The surface this binder covers on its target, 8-oxo-dGTP diphosphatase, spans two helical stretches, the loop between them and a neighbouring strand. It offers aromatic and aliphatic side chains, several charges and exposed backbone.

The target sequence is: MRLTTLCYIEKDGKYLMLHRTKKKNDENHDKWIGVGGKFEPGESPDECLIREVKEETGLTLTTYQFRGIVTFCSDEWEDEYMHLFTATEFERRSQSDCVHEQVAKADCECPLYGELTECREGTLEWVDKEKVLSLPTWEGDHLFLERLLSDDPQFFSLKVVYEGEHLAKWTFY

The starting design, a helical minibinder of 83 residues, is: GENAKEFAEALKRFGEKTRGKDLTLEEIKEPIKEFAEEVKGLKLSQDESQELYEKARDAAEGLKPEFKNLFLAAVLKILRELQ

A model of the two together, with the target as the first chain:
Amino acid sequence: MRLTTLCYIEKDGKYLMLHRTKKKNDENHDKWIGVGGKFEPGESPDECLIREVKEETGLTLTTYQFRGIVTFCSDEWEDEYMHLFTATEFERRSQSDCVHEQVAKADCECPLYGELTECREGTLEWVDKEKVLSLPTWEGDHLFLERLLSDDPQFFSLKVVYEGEHLAKWTFY
Amino acid sequence: GENAKEFAEALKRFGEKTRGKDLTLEEIKEPIKEFAEEVKGLKLSQDESQELYEKARDAAEGLKPEFKNLFLAAVLKILRELQ
Repeated sequence: MRLTTLCYIEKDGKYLMLHRTKKKNDENHDKWIGVGGKFEPGESPDECLIREVKEETGLTLTTYQFRGIVTFCSDEWEDEYMHLFTATEFERRSQSDCVHEQVAKADCECPLYGELTECREGTLEWVDKEKVLSLPTWEGDHLFLERLLSDDPQFFSLKVVYEGEHLAKWTFY
Repeated sequence: GENAKEFAEALKRFGEKTRGKDLTLEEIKEPIKEFAEEVKGLKLSQDESQELYEKARDAAEGLKPEFKNLFLAAVLKILRELQ
């Protein structure tokens, strides 16, 4: 059983989305997803969330909410508990986070200064919330995205079962 | 059941309105809205909802991927509301 986090970071009516294009043998290839990753040993969901977001985006989350657990089952991929979050406040990478300390601040060429981190698994983009549901995602992601986009999302437990890329069954608890 | 049959007929009408047409994003919104109104208030079991989702995938076949995604997202939202 894999344990993962997935986070939809919000700003100005947009979600930060990752278009998965760069990783070979990726179950998410050519799909748009939130930011997240696998737990390291001994991590809580919160610790994993904060670490993965920092690693993949350069952002340090300061306000986030645990929204639900998604049980992912597949005939092709390992079963997974996805710990689903949204985040509304964060700090951007600053000049003080630059590892090129031997270069004067004005001359730093660090690609991470002041901007989102270049993600090795794909391209990060801010996507209007009203357009997220038209993006290529796993079919079952629509189930929890609809809940996240509602005015007062309640904590949920969702199970999704896939046959290949087709959603075969789902259950909200 | 009768509600599931009505939902399936609405899917068929959606397919007839959209199949083979070169629609824009703005133009696909109206058939989706019409579909939603036709199925409003129906009551479906969980098993019926899952079978009808498969039919919805078939009805969306041939749409541009972004429109298929949009329609199927709307269908999943509606199926949850009708249970």

The binder meets the target mainly through its third and fourth helices. Each variant makes one substitution in the parent sequence, meaning the best binder so far. All structures and outcomes here are computer predictions, not measurements.

Is K77L predicted to damage the interface? Yes, binding likely suffers greatly. Lys77, on the binder's fourth helix, rests against target Glu146, and with leucine the model cannot place the binder reliably. A positive side chain probably suits this acidic neighbour better than a hydrophobic one.

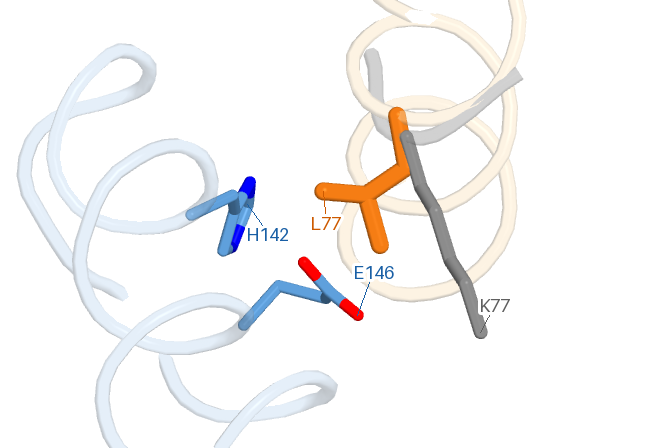
K77L is shown near target His142 and Glu146, with the old side chain gray, the new one orange and target residues blue. Throughout, dashed lines are the polar contacts of just the one model drawn; some don't hold up in repeat predictions, and the text doesn't count them.

Is the R80K variant expected to bind the target worse? No, about equally, so arginine stays. Arg80, on the fourth helix, forms a salt bridge with target Glu146, touches Phe172 and lies near the like charge of Arg147. Lysine loses the bridge but keeps the rest, suggesting that the bridge adds little.

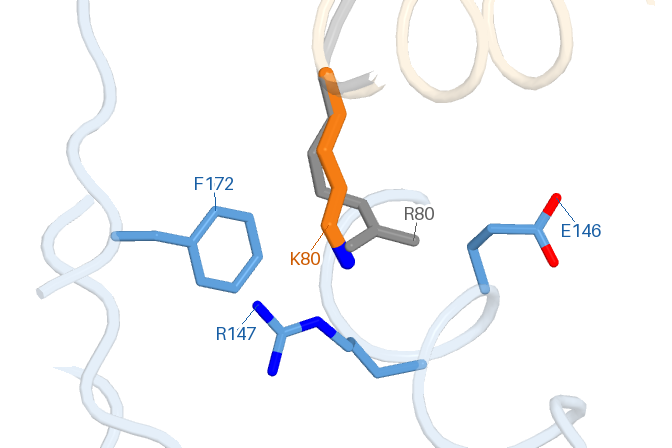
R80K is shown with target Glu146, Arg147 and Phe172.

Does the Q46M variant bind more tightly than the parent sequence in the model? No, predicted binding is essentially unchanged. Gln46, on the third helix, hydrogen bonds to target Thr171 and the backbone of Trp170, whereas methionine only grazes Trp170. Those bonds may be worth little more than bonds to water.

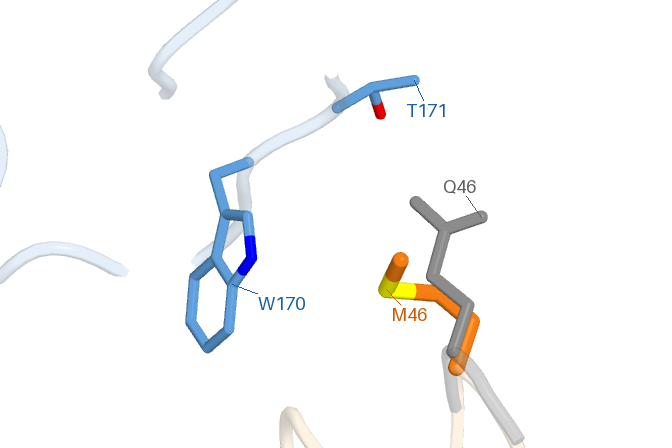
Q46M is shown with target Trp170 and Thr171.

What does K77N do to predicted affinity? It lowers it. Where lysine lies against target Glu146, asparagine leaves the binder's placement uncertain. With leucine also faring badly, lysine's combination of reach and positive charge seems to matter, and polarity alone appears insufficient.

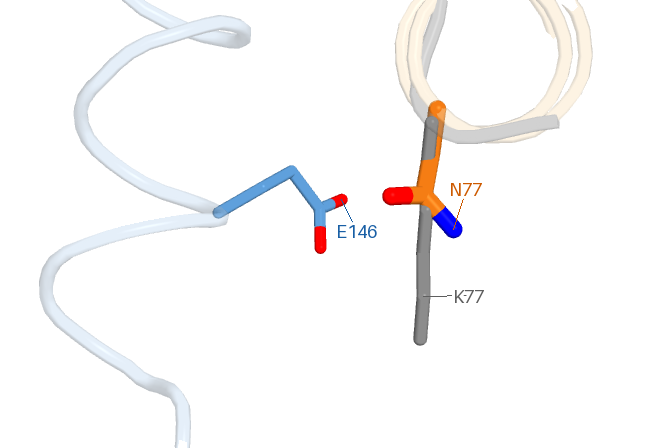
K77N is shown beside target Glu146.

Is modelled binding tighter, looser or the same with Q46A? About the same. Alanine gives up the hydrogen bonds to target Trp170 and Thr171 and makes no lasting contact of its own. Gln46 stays, although both replacements suggest it is dispensable.

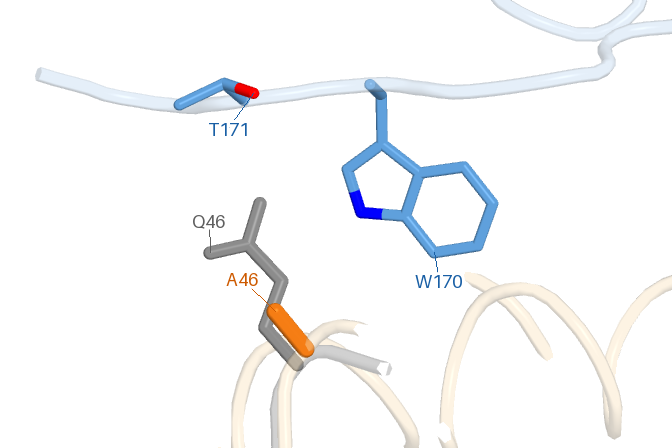
Q46A is shown with target Trp170 and Thr171.

Does L70A harm the modelled interface? Yes, binding likely suffers. Leu70, on the fourth helix, only brushes target Leu133 and Ser134, and alanine does the same, so the contacts do not explain the loss. Leucine may help support the binder's own fold.

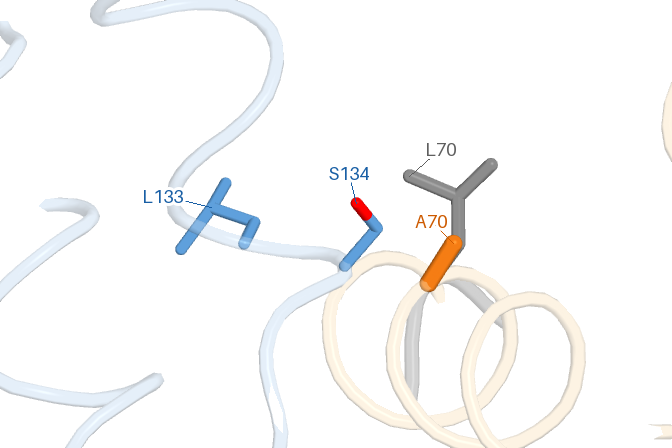
L70A is shown near target Leu133 and Ser134.

Should we expect the R57D variant to bind worse? Yes, it is predicted to. From the third helix, Arg57 forms a salt bridge with target Glu139, lies against His166, and hydrogen bonds to both His166 and the Leu167 backbone. Aspartate yields no dependable bound arrangement. It is probably too short for that network, and its charge would repel Glu139.

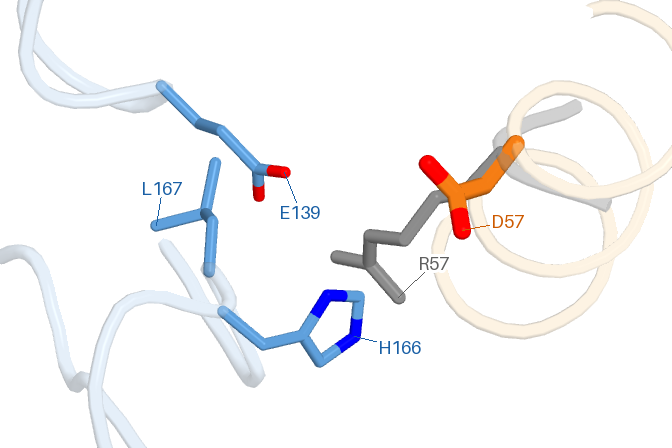
R57D is shown with target Glu139, His166 and Leu167.

Is the Q50H variant predicted to bind more tightly than the parent sequence? Yes, and the substitution is carried forward. At this third-helix position, glutamine and histidine both lie against target Lys169 and Trp170 and hydrogen bond to the Trp170 backbone. The unchanged contacts leave the gain unexplained, though a flat, less flexible ring may fit the strand better.

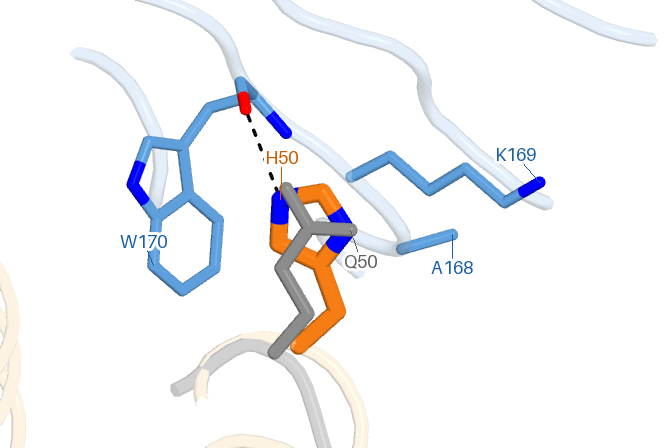
Q50H is shown with target Ala168, Lys169 and Trp170.

How does L79F affect computed affinity? It leaves it about unchanged, and leucine stays. Either side chain reaches from the fourth helix to target Trp170. Hydrophobic contact may be all that is useful here, with no evident bonus for an aromatic ring.

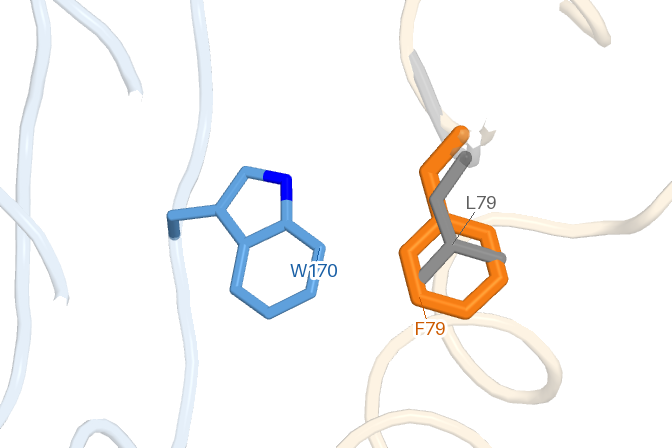
L79F is shown beside target Trp170.

What is the prediction for D58E: tighter, looser or the same binding? Much the same, so aspartate stays. Although it follows Arg57 on the third helix, neither acidic side chain holds a contact with the target, so the extra length presumably has nothing to act on.

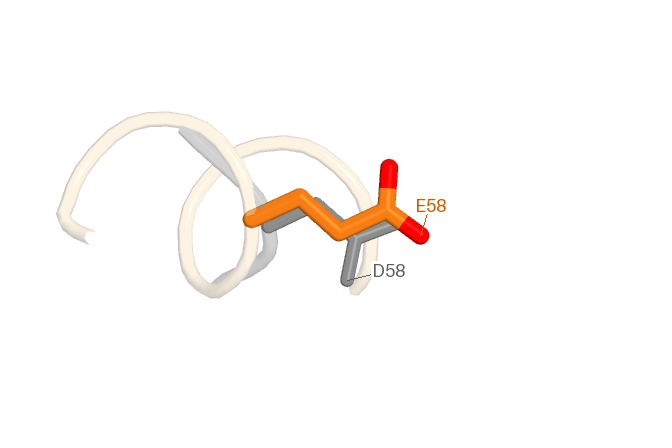
D58E is shown with no target residue close enough to draw.

Would F67N be expected to damage the interface? No, it likely benefits binding, and it joins His50 in the parent sequence. Neither phenylalanine nor asparagine at this fourth-helix position touches the target consistently. Elsewhere, however, Leu25 on the binder's second helix now settles against target Ser134. The benefit may be indirect, with removal of the bulky ring letting the helices adjust.

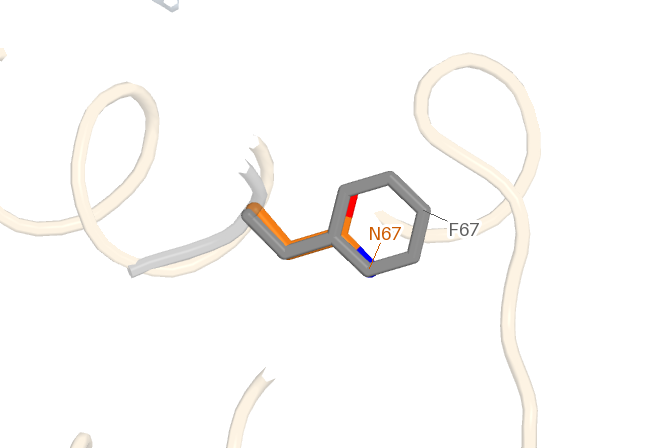
F67N is shown with no target residue near enough to include.

Is the L76F variant predicted to bind worse? Yes, worse. Leu76, on the fourth helix, nestles among target Leu143, Leu167 and Trp170. Phenylalanine keeps these partners and adds Glu139 and His142, but binder Tyr53 loses its packing against target Leu167, as does binder Arg80 against Phe172. The larger ring seems to crowd its neighbours out of position.

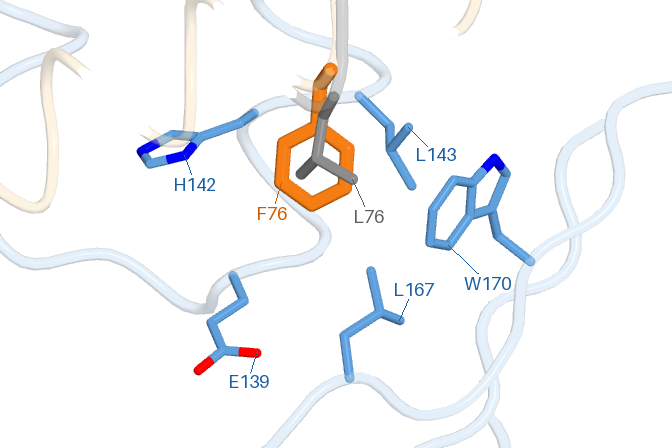
L76F is shown among target Glu139, His142, Leu143, Leu167 and Trp170.

Does the model have the R80V variant binding more tightly than the parent sequence? Yes, predicted binding is tighter, and valine is kept. In this parent, Arg80 no longer bridges to target Glu146, and it presses against positively charged Arg147 as well as Phe172. Valine retains the Phe172 contact, while binder Ser49 gains one with target Trp170. Relief of charge repulsion is a plausible cause, and fits the earlier lack of gain from lysine, which is also positive.

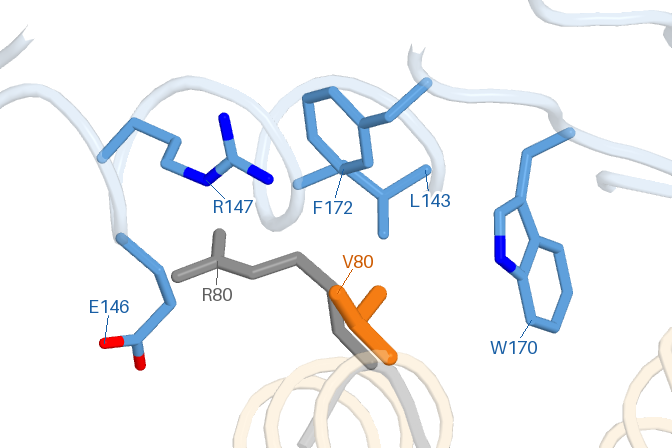
R80V is shown with target Leu143, Glu146, Arg147, Trp170 and Phe172.

With Val80 in the binder, what does L76F do to predicted affinity? It lowers it sharply. The ring again adds target Glu139 and His142 to leucine's partners. This time binder Ser49 loses its packing with target Trp170, binder Tyr53 its packing with Leu167, and binder Lys77 a salt bridge it makes with Glu146 in the parent. In both backgrounds, the site appears sized for leucine.

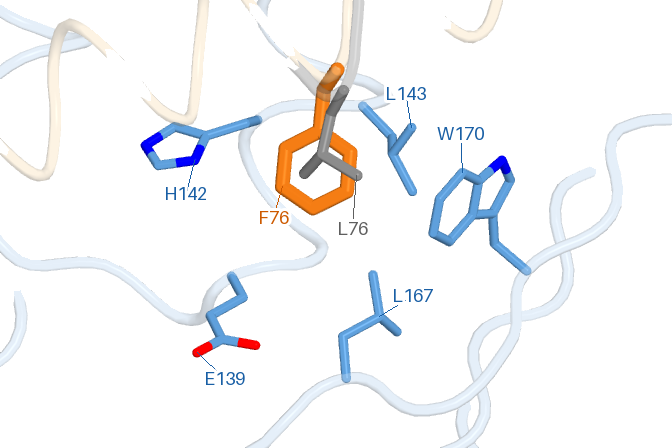
L76F is shown with target Glu139, His142, Leu143, Leu167 and Trp170.

Does E66D make computed binding tighter, looser or the same? About the same, and glutamate stays. Both side chains merely skim target Ser134 from the fourth helix, so shortening this one while keeping its charge probably disturbs little.

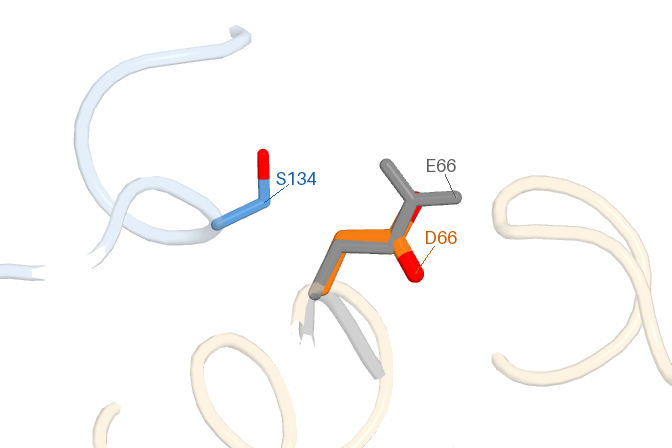
E66D is shown near target Ser134.

Is K29I likely to weaken the interface? No, predicted binding holds, and the parent sequence is unchanged. Neither lysine nor isoleucine at this second-helix position engages the target steadily, which may be why trading charge for hydrophobicity makes so little difference.

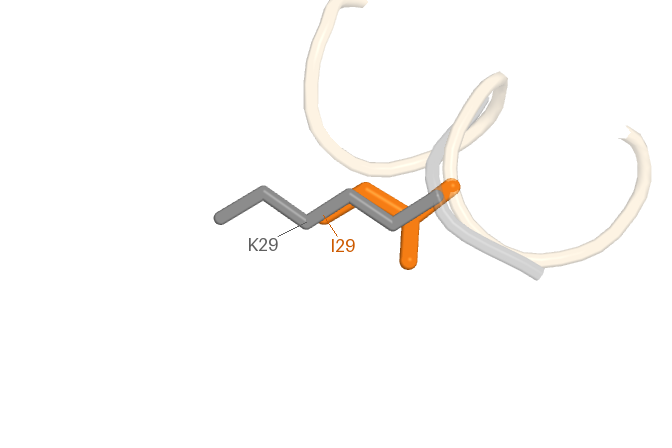
K29I is shown with no target residue within drawing range.

Will the Y53G variant bind worse in the model? Yes, predicted binding is weaker. Tyr53, on the third helix, lies against target Glu139, Leu167 and Trp170 and hydrogen bonds to Glu139. Glycine keeps none of this. A ring tipped with a hydroxyl seems well matched to this partly hydrophobic, partly acidic patch, and glycine may also loosen the helix.

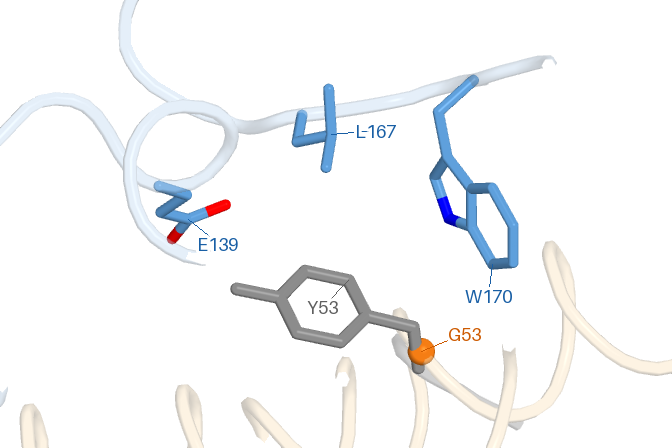
Y53G is shown with target Glu139, Leu167 and Trp170.

What happens to expected affinity with A73L? It falls steeply. Ala73, on the fourth helix, sits against target Leu133 and His142. Leucine touches the same residues, but binder Leu25 and Ser49 lose their packing with target Ser134 and Trp170 respectively, and binder Asn69 loses its hydrogen bond to the Ser134 backbone. The extra bulk probably wedges the surfaces apart.

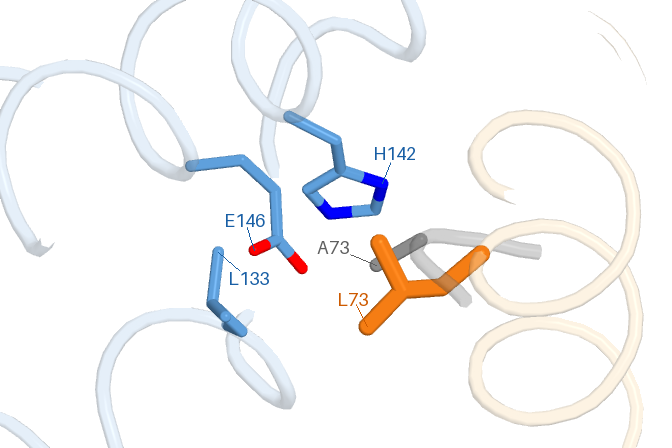
A73L is shown with target Leu133, His142 and Glu146.

The best design carries Q50H, F67N and R80V. It is predicted to bind far better than the starting design, and its interface is modelled with confidence.

Its sequence is: GENAKEFAEALKRFGEKTRGKDLTLEEIKEPIKEFAEEVKGLKLSQDESHELYEKARDAAEGLKPENKNLFLAAVLKILVELQ

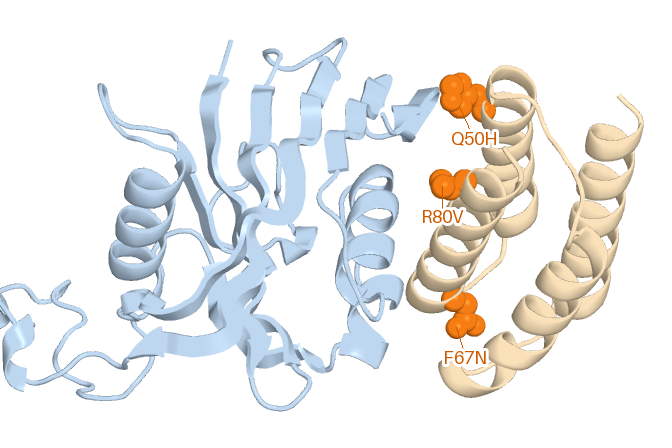
The final complex is shown with the target pale blue, the binder pale orange and the side chains changed by Q50H, F67N and R80V as orange spheres.

The predictions favor a binder that covers target Leu143, Leu167 and Trp170 without overfilling the space. Binder Leu76 and Tyr53 are central to this, with histidine preferred to glutamine at position 50 and either leucine or phenylalanine serving at 79. Long, positive side chains are favored at binder positions 57 and 77, facing target Glu139 and Glu146. Position 80, beside target Arg147 and Phe172, does better with small, uncharged valine.

Around target Leu133 and Ser134, the predictions favor a small alanine at binder position 73, leucine at 70 and asparagine over phenylalanine at 67, the latter two perhaps acting indirectly. Binder Asn69 hydrogen bonds to the target backbone here, though no variant tests it, while positions 29, 46, 58 and 66 tolerate the substitutions tried. The changes to avoid, by these predictions, are added bulk at 73 or 76, cutting back Tyr53 or Leu70, reversing the charge at 57 and removing it at 77.